Editing a minibinder against a uracil-DNA glycosylase family protein

The target is a uracil-DNA glycosylase family protein from Acinetobacter baumannii, or possibly one domain of it. The site is an exposed β-strand edge flanked by largely hydrophobic surfaces.

Target sequence: MRLLPGLIIDSVKADRYTDTSEPFLRASLVEHMRDCKQCNGCDLAGQVHPDIRLGKKMRFMVVSDCPTWEEEKKGKLLEGESAQYVKAAIKENELAVADGYYTTLVKAKKQDKFLTTGQINGCSPHLAKEIELLKPPVIVALGSQSIRYLLPDVKVSLAIS

Starting binder, 63 residues: MPRYRIVFVSEGGGVAVYSSDEEEEEVVYEEVYEDGEPPPPTPESRRRALRRAFSVVARILRR

Here is the predicted structure of the unmutated complex.
């Protein structure tokens, strides 16, 4: 079963950015972070769930499969060498790193080469909530498991590419 | 009218875009593979793919 149920982002008309400083949305995002840290939906429940970066606005969302070792160690996303490549690419295209919302399909670092179906099924509702709350006008998917989660109906399009 | 756009970086370093508009599907493949085979992933190919992905993001946001 694909875990992208009814992902509808109705952001085209108002979608230059989402105001993440708006008090209701910000309170919802803070509650979301607490819910993620208290979640026991899979066998990674005891691991560090790195904090999301809450800015004032969001123009794009970046999704990777799970935190890296560096992000786990620092307790924050967008840390380490791979994150520096992401930051550099953003800056090279005259976008602001602070305008991105950085998250993961599974909120804790994987223990094996790939995330398991149980881990994805247990954790991906948190990503779905983020997308529902934030309504990002564009999502950048940076991992094969994130791609498959976000785009289950696009397998034919990816094969044609 | 698309409701959202998703930009992917494939394992071979290619970049594609999906539009959720059911009547218009836009898939943009911006990586060219010589001989039809994807190059091995390298730090350089990863950097190129990320740069291209965010150039697509910038283009989308300018609209």

The binder's first strand pairs with the target's Ile139 and Ala141, and its helix lies across the target's Phe60, Tyr85, Leu95 and Val138. All structures and binding changes described here are a computer model's predictions, not experimental observations.

The variant V9I/A16Y is predicted to be beneficial and becomes the current lead. The binder shifts, and its Tyr16 reaches the target's Leu158, where alanine made no steady contact. Its Ile9 gives up valine's backbone hydrogen bond to the target's Ala141 and only grazes the surface. The added aromatic packing may explain the gain, but neither edit is tested alone.

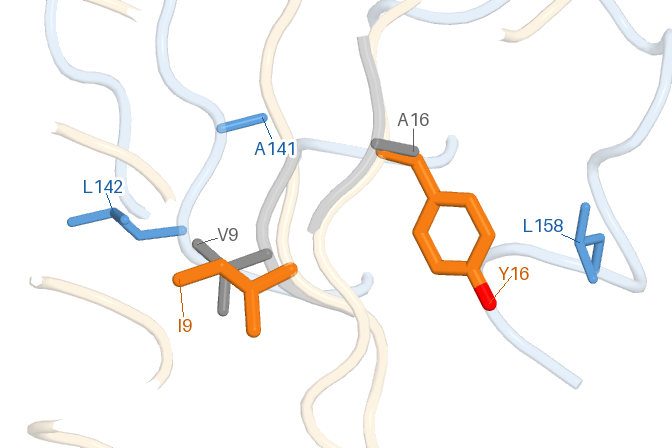
V9I/A16Y near the target's Ala141, Leu142 and Leu158, with old side chains gray, new ones orange and target residues blue. Dashes in these pictures mark polar contacts in a single prediction; the discussion ignores those that don't recur across predictions.

E23D/E25I ranks higher than the current lead, and both edits are carried forward. On the binder's third strand, Asp23 gains a backbone hydrogen bond with the target's Lys155, while Ile25 rests against that lysine as glutamate did. The new bond could help, as could an uncharged neighbor for lysine's hydrocarbon stem.

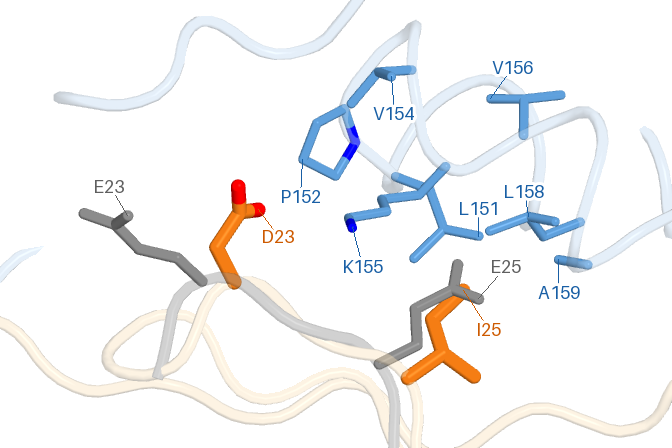
E23D/E25I beside the target's Val154, Lys155 and Leu158.

With R5Q/V7E, the modelled interaction gets much weaker. The binder's Arg5 and Val7 made backbone hydrogen bonds to the target's Pro137, Ile139 and Ala141; neither replacement holds a steady contact, and the binder moves. Valine favors strands, and a charge in its place probably disrupts the pairing.

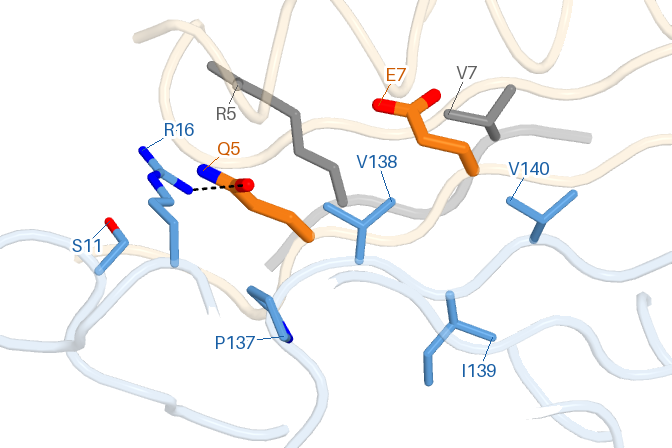
R5Q/V7E along the target's Pro137, Val138, Ile139 and Val140.

D23Y/I60L is expected to be a far weaker binder. Its Tyr23 loses aspartate's bond with the target's Lys155. In the helix, Leu60 still meets the target's Val138 but drops a backbone hydrogen bond to the target's Arg16. The binder repositions, and either edit could be responsible.

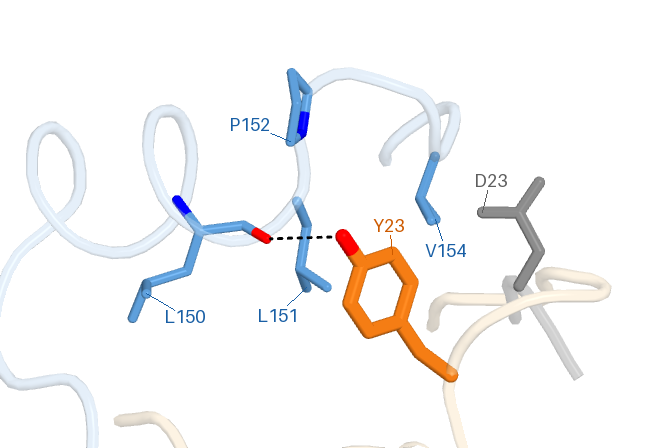
D23Y near the target's Leu150, Leu151 and Pro152, with the old binder laid onto the new pose.

V7L/V57H is predicted to be strongly deleterious, with no reliable placement on the target. The binder's Val7 was part of the strand pairing, and its Val57 sat against the target's Phe60, Leu95 and Val138. A larger, polar histidine plausibly fits that greasy patch poorly, though leucine may also disturb the strand.

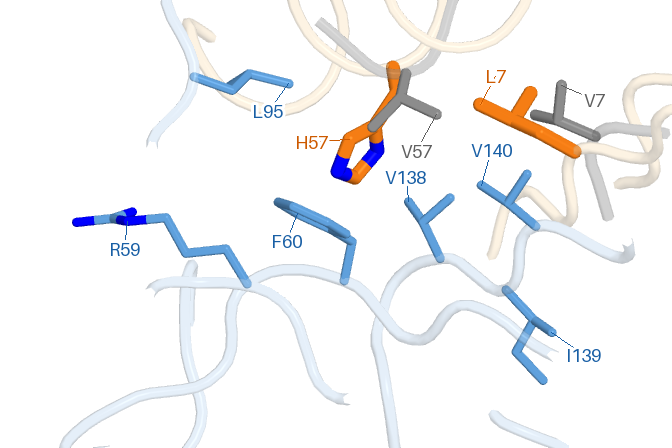
V7L/V57H with the target's Phe60, Leu95, Val138 and Ile139.

Y18I/F54S ranks far lower, and the model cannot settle on a bound arrangement. The binder's Phe54 filled a pocket lined by target residues including Phe60, Val62, Val86, Ile90 and Val140, which serine would leave mostly empty. That is the likelier cause, although the binder also loses the Tyr18 ring that lay on the target's Leu151 and Pro152.

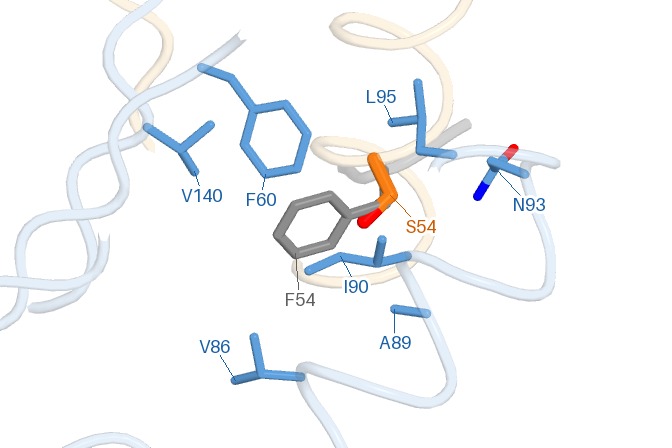
F54S among the target's Phe60, Val86, Ile90 and Val140.

R5A/I9T is predicted to be neutral, so the current lead stays. Despite a shift, the binder's Ala5 keeps the backbone bonds to the target's Pro137 and Ile139 and also touches the target's Val12. The binder's Thr9 is as peripheral as isoleucine was. Main-chain bonds need no particular side chain, which may be why arginine is dispensable here.

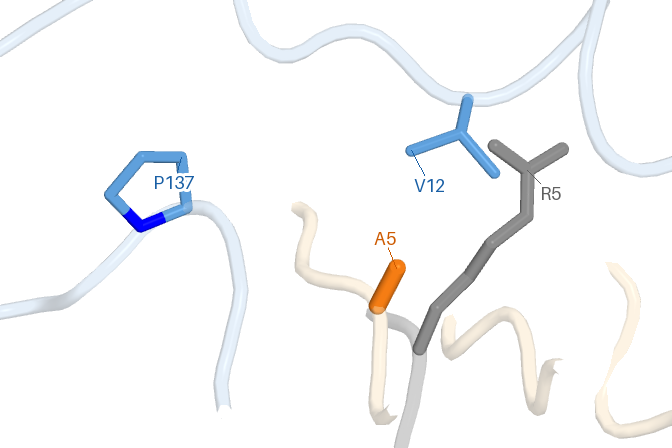
R5A beside the target's Val12 and Pro137.

For P2A/F8R, the modelled interaction gets much weaker. Binder position 2 has no steady contact either way. The binder's Phe8, however, covered the target's Ile147, Leu151 and Ala159, and arginine retains only Ile147. The binder moves and its third strand lets go of the target's Lys155, suggesting that this hydrophobic surface accepts charge poorly.

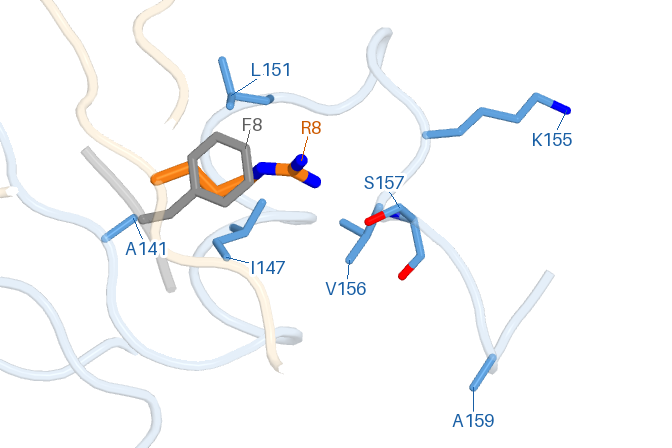
F8R with the target's Ile147, Leu151 and Ala159.

D23E/V57A ranks about level with the current lead and is not kept. The binder's Glu23 preserves the bond with the target's Lys155, so aspartate itself seems unnecessary. Its Ala57 only brushes the target's Val138 and Val140, while its Leu61 picks up the target's Phe60, perhaps compensating.

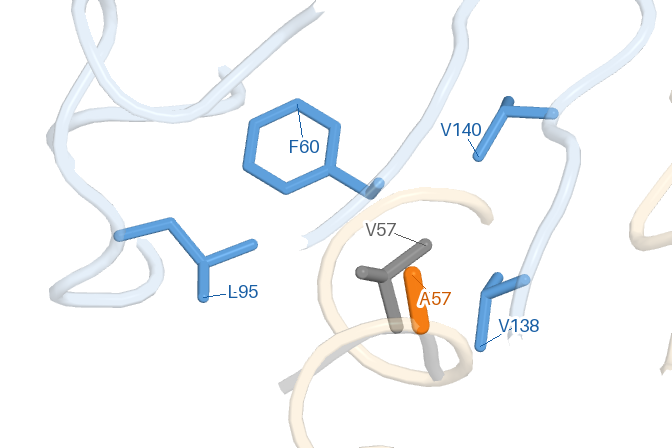
V57A facing the target's Phe60, Leu95, Val138 and Val140.

R3L/V57F is expected to be a much weaker binder. Its Leu3 skims the target's Ile8 and Ile9, where arginine had no steady partner. Its Phe57 meets the same target residues as valine did, but the binder is displaced. The contacts alone do not explain the loss; crowding would fit the histidine and alanine results.

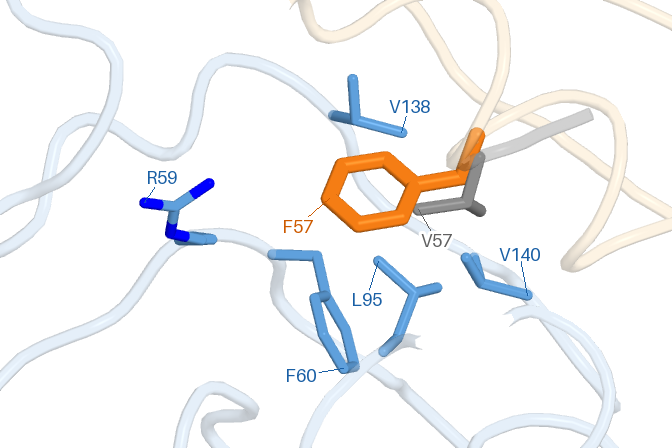
V57F against the target's Phe60, Leu95 and Val138.

I25D/L61D is predicted to be strongly deleterious. The binder's Asp25 loses isoleucine's contact with the target's Lys155, and its Asp61 trades packing on the target's Arg59 for a backbone hydrogen bond to the target's Arg16. The binder shifts. Nearby positive residues apparently do not make aspartate a good substitute at one or both positions.

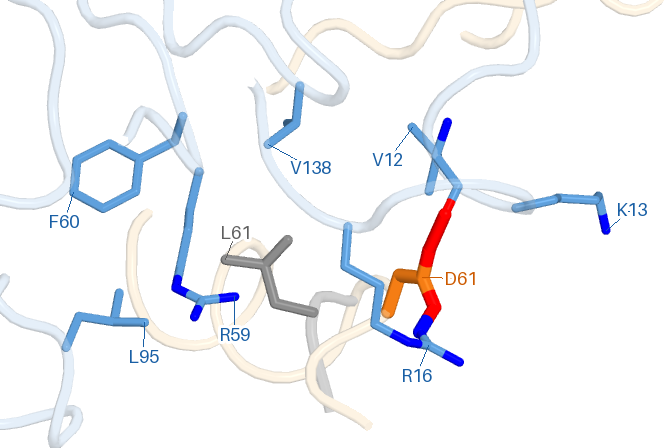
L61D near the target's Arg16, Arg59 and Val138.

E24S/R51E leaves the modelled interaction essentially unchanged and is set aside. Binder position 24 stays clear of the target. The binder's Glu51 leans on the target's Ala89 instead of Glu92 and keeps the backbone bond to Asn93, so charge seems to matter little there.

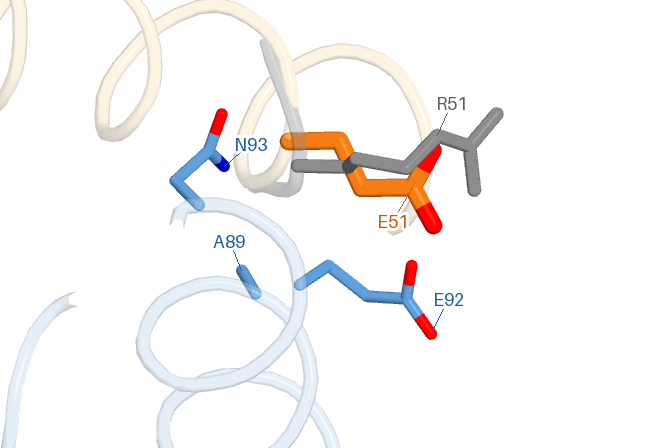
R51E beside the target's Ala89, Glu92 and Asn93.

R47D/L50W is predicted to be neutral and is not adopted. The binder's Asp47 lies against the target's Tyr85, as arginine did. Its Trp50 keeps the target's Tyr85 and Val86 while exchanging Leu142 for Ser82, suggesting room for a large ring but no reward for it.

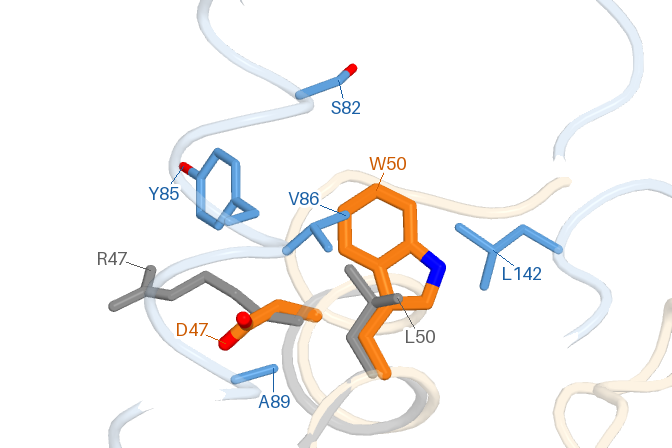
R47D/L50W around the target's Ser82, Tyr85, Val86 and Leu142.

P43Q/R46F ranks about the same as the current lead, which stands. The binder's Gln43 adds hydrogen bonds to the target's Glu81 and Tyr85. Its Phe46 settles on that tyrosine but forfeits arginine's bond to the backbone of the target's Leu142. Gains and losses may cancel.

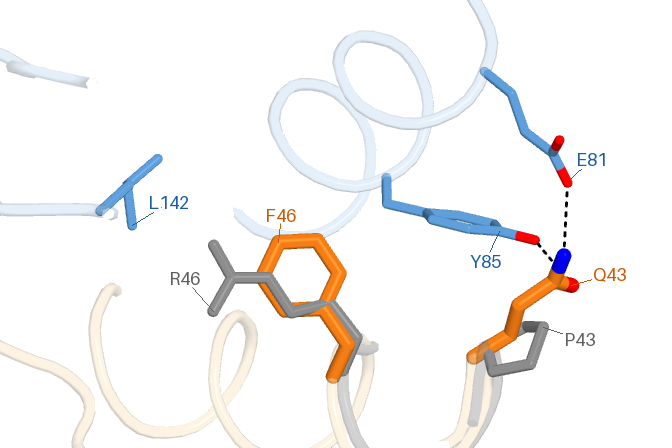
P43Q/R46F with the target's Glu81, Tyr85 and Leu142.

I25T/L50F is expected to bind about as well as the current lead and is also left behind. Its Phe50 keeps leucine's target partners, Tyr85, Val86 and Leu142. Its Thr25 leaves the target's Lys155 and just touches Val154, so close packing on that lysine appears optional.

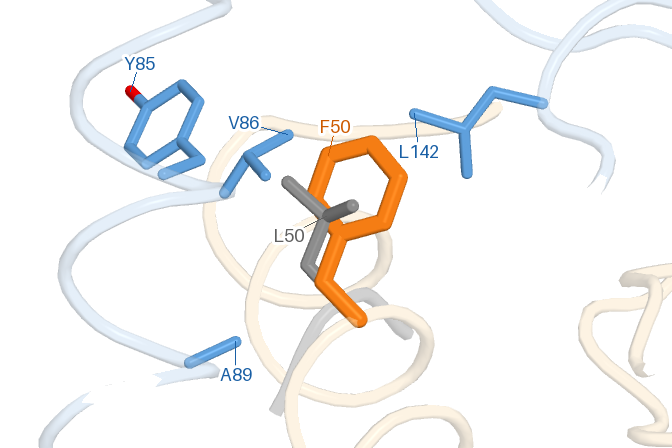
L50F against the target's Tyr85, Val86 and Leu142.

E11P/V28A is predicted to be beneficial and becomes the current lead. The binder's Pro11 grazes the target's Ala159 where glutamate grazed Ser144, and its Ala28 comes into light contact with the target's Arg2, Leu3 and Leu4. Elsewhere, the binder's Met1 gains the target's Ile131 and Lys135, and its Pro2 also meets Lys135. Proline may stiffen the loop, but such faint contacts at the edited positions leave the cause uncertain.

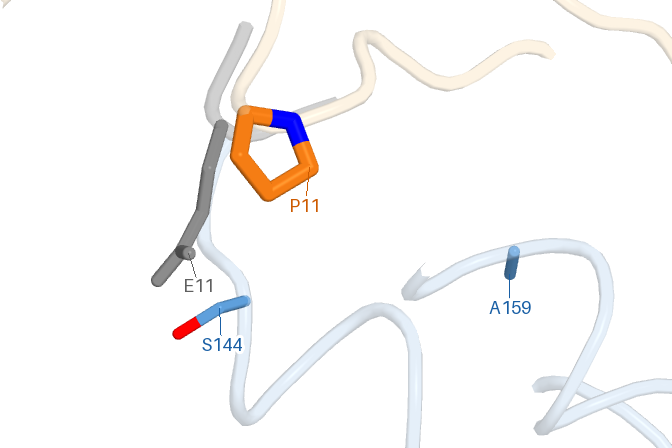
E11P near the target's Ser144 and Ala159.

F54K/L61I ranks far lower and yields no trustworthy complex. The binder's Leu61 lay on the target's Arg59 and Val138, and isoleucine is a conservative replacement. Lysine at binder position 54 would bury a charge in the hydrophobic pocket, making it the main suspect.

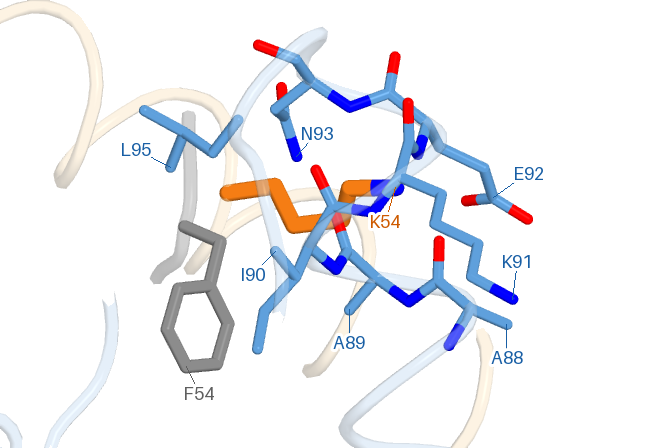
F54K near the target's Ala89, Ile90 and Leu95, with the variant laid onto the earlier design's pose.

S10D/S19D is predicted to be neutral and is not carried forward. Like the serines before them, the binder's Asp10 scarcely reaches the target's Ala159 and its Asp19 has no steady partner. The contacts of the binder's Met1 and Pro2 disappear, which suggests they contribute little.

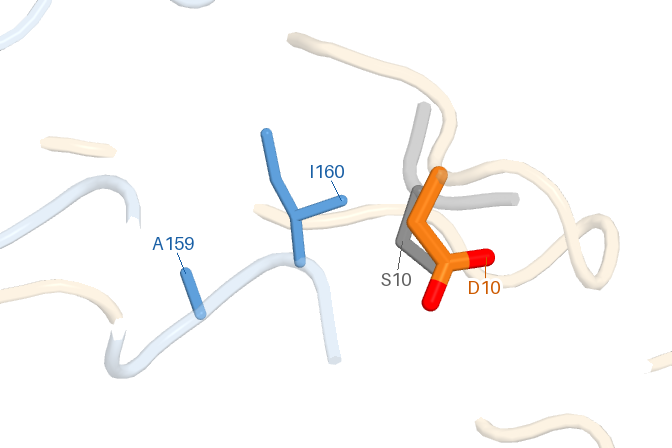
S10D beside the target's Ala159 and Ile160.

With V7E/I25L, the modelled interaction gets much weaker. The binder moves, its Glu7 loses the backbone bonds to the target's Ile139 and Ala141, and its Leu25 loses the target's Lys155 and Leu158. Both variants containing V7E break the pairing, which points to that edit without isolating it.

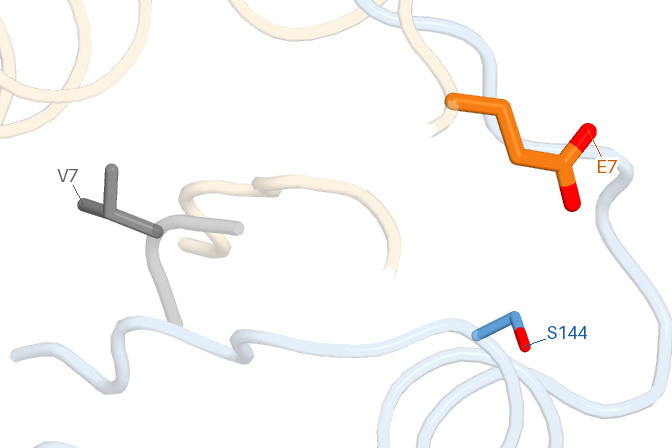
V7E with the target's Ser144, the old binder laid onto the new pose.

The best design overall carries V9I/E11P/A16Y/E23D/E25I/V28A. It ranks far higher than the starting binder, and its interface is predicted with confidence.

Final binder: MPRYRIVFISPGGGVYVYSSDEDEIEVAYEEVYEDGEPPPPTPESRRRALRRAFSVVARILRR

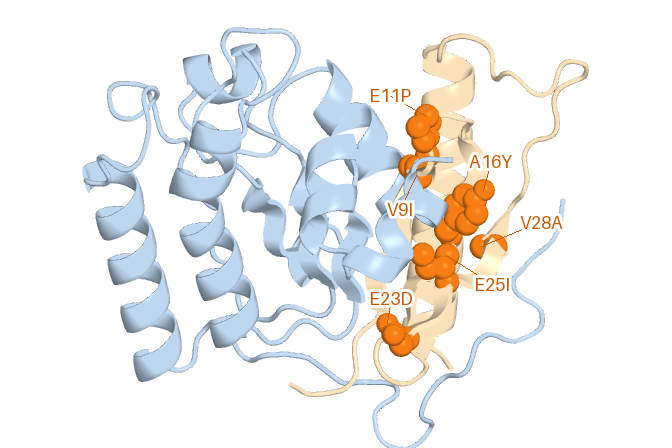
The whole final complex, with the target pale blue, the binder pale orange and side chains that differ from the start as orange spheres.

The predictions favor a binder that pairs a strand with the target's Pro137, Ile139 and Ala141 and covers the hydrophobic surfaces on either side. On the binder, that means valine at position 7, phenylalanine at 8 over the target's Ile147 and Leu151, and phenylalanine at 54 in the pocket around the target's Phe60, Val86 and Ile90. Binder position 57 appears to want a small nonpolar side chain, and the helix end is best left with Ile60 and Leu61. Near the target's Lys155, the favored binder residues are an acid at 23 and isoleucine or threonine at 25.

The better-ranked designs add Ile9, Pro11, Tyr16 and Ala28 to the binder, while its positions 5, 43, 46, 47 and 51 tolerate change and 50 accepts larger hydrophobic rings. Because every edit came with a partner, individual preferences remain inferences. The predictions argue most clearly against charge at binder positions 7, 8 and 54, a small polar residue at 54, and bulk at 57.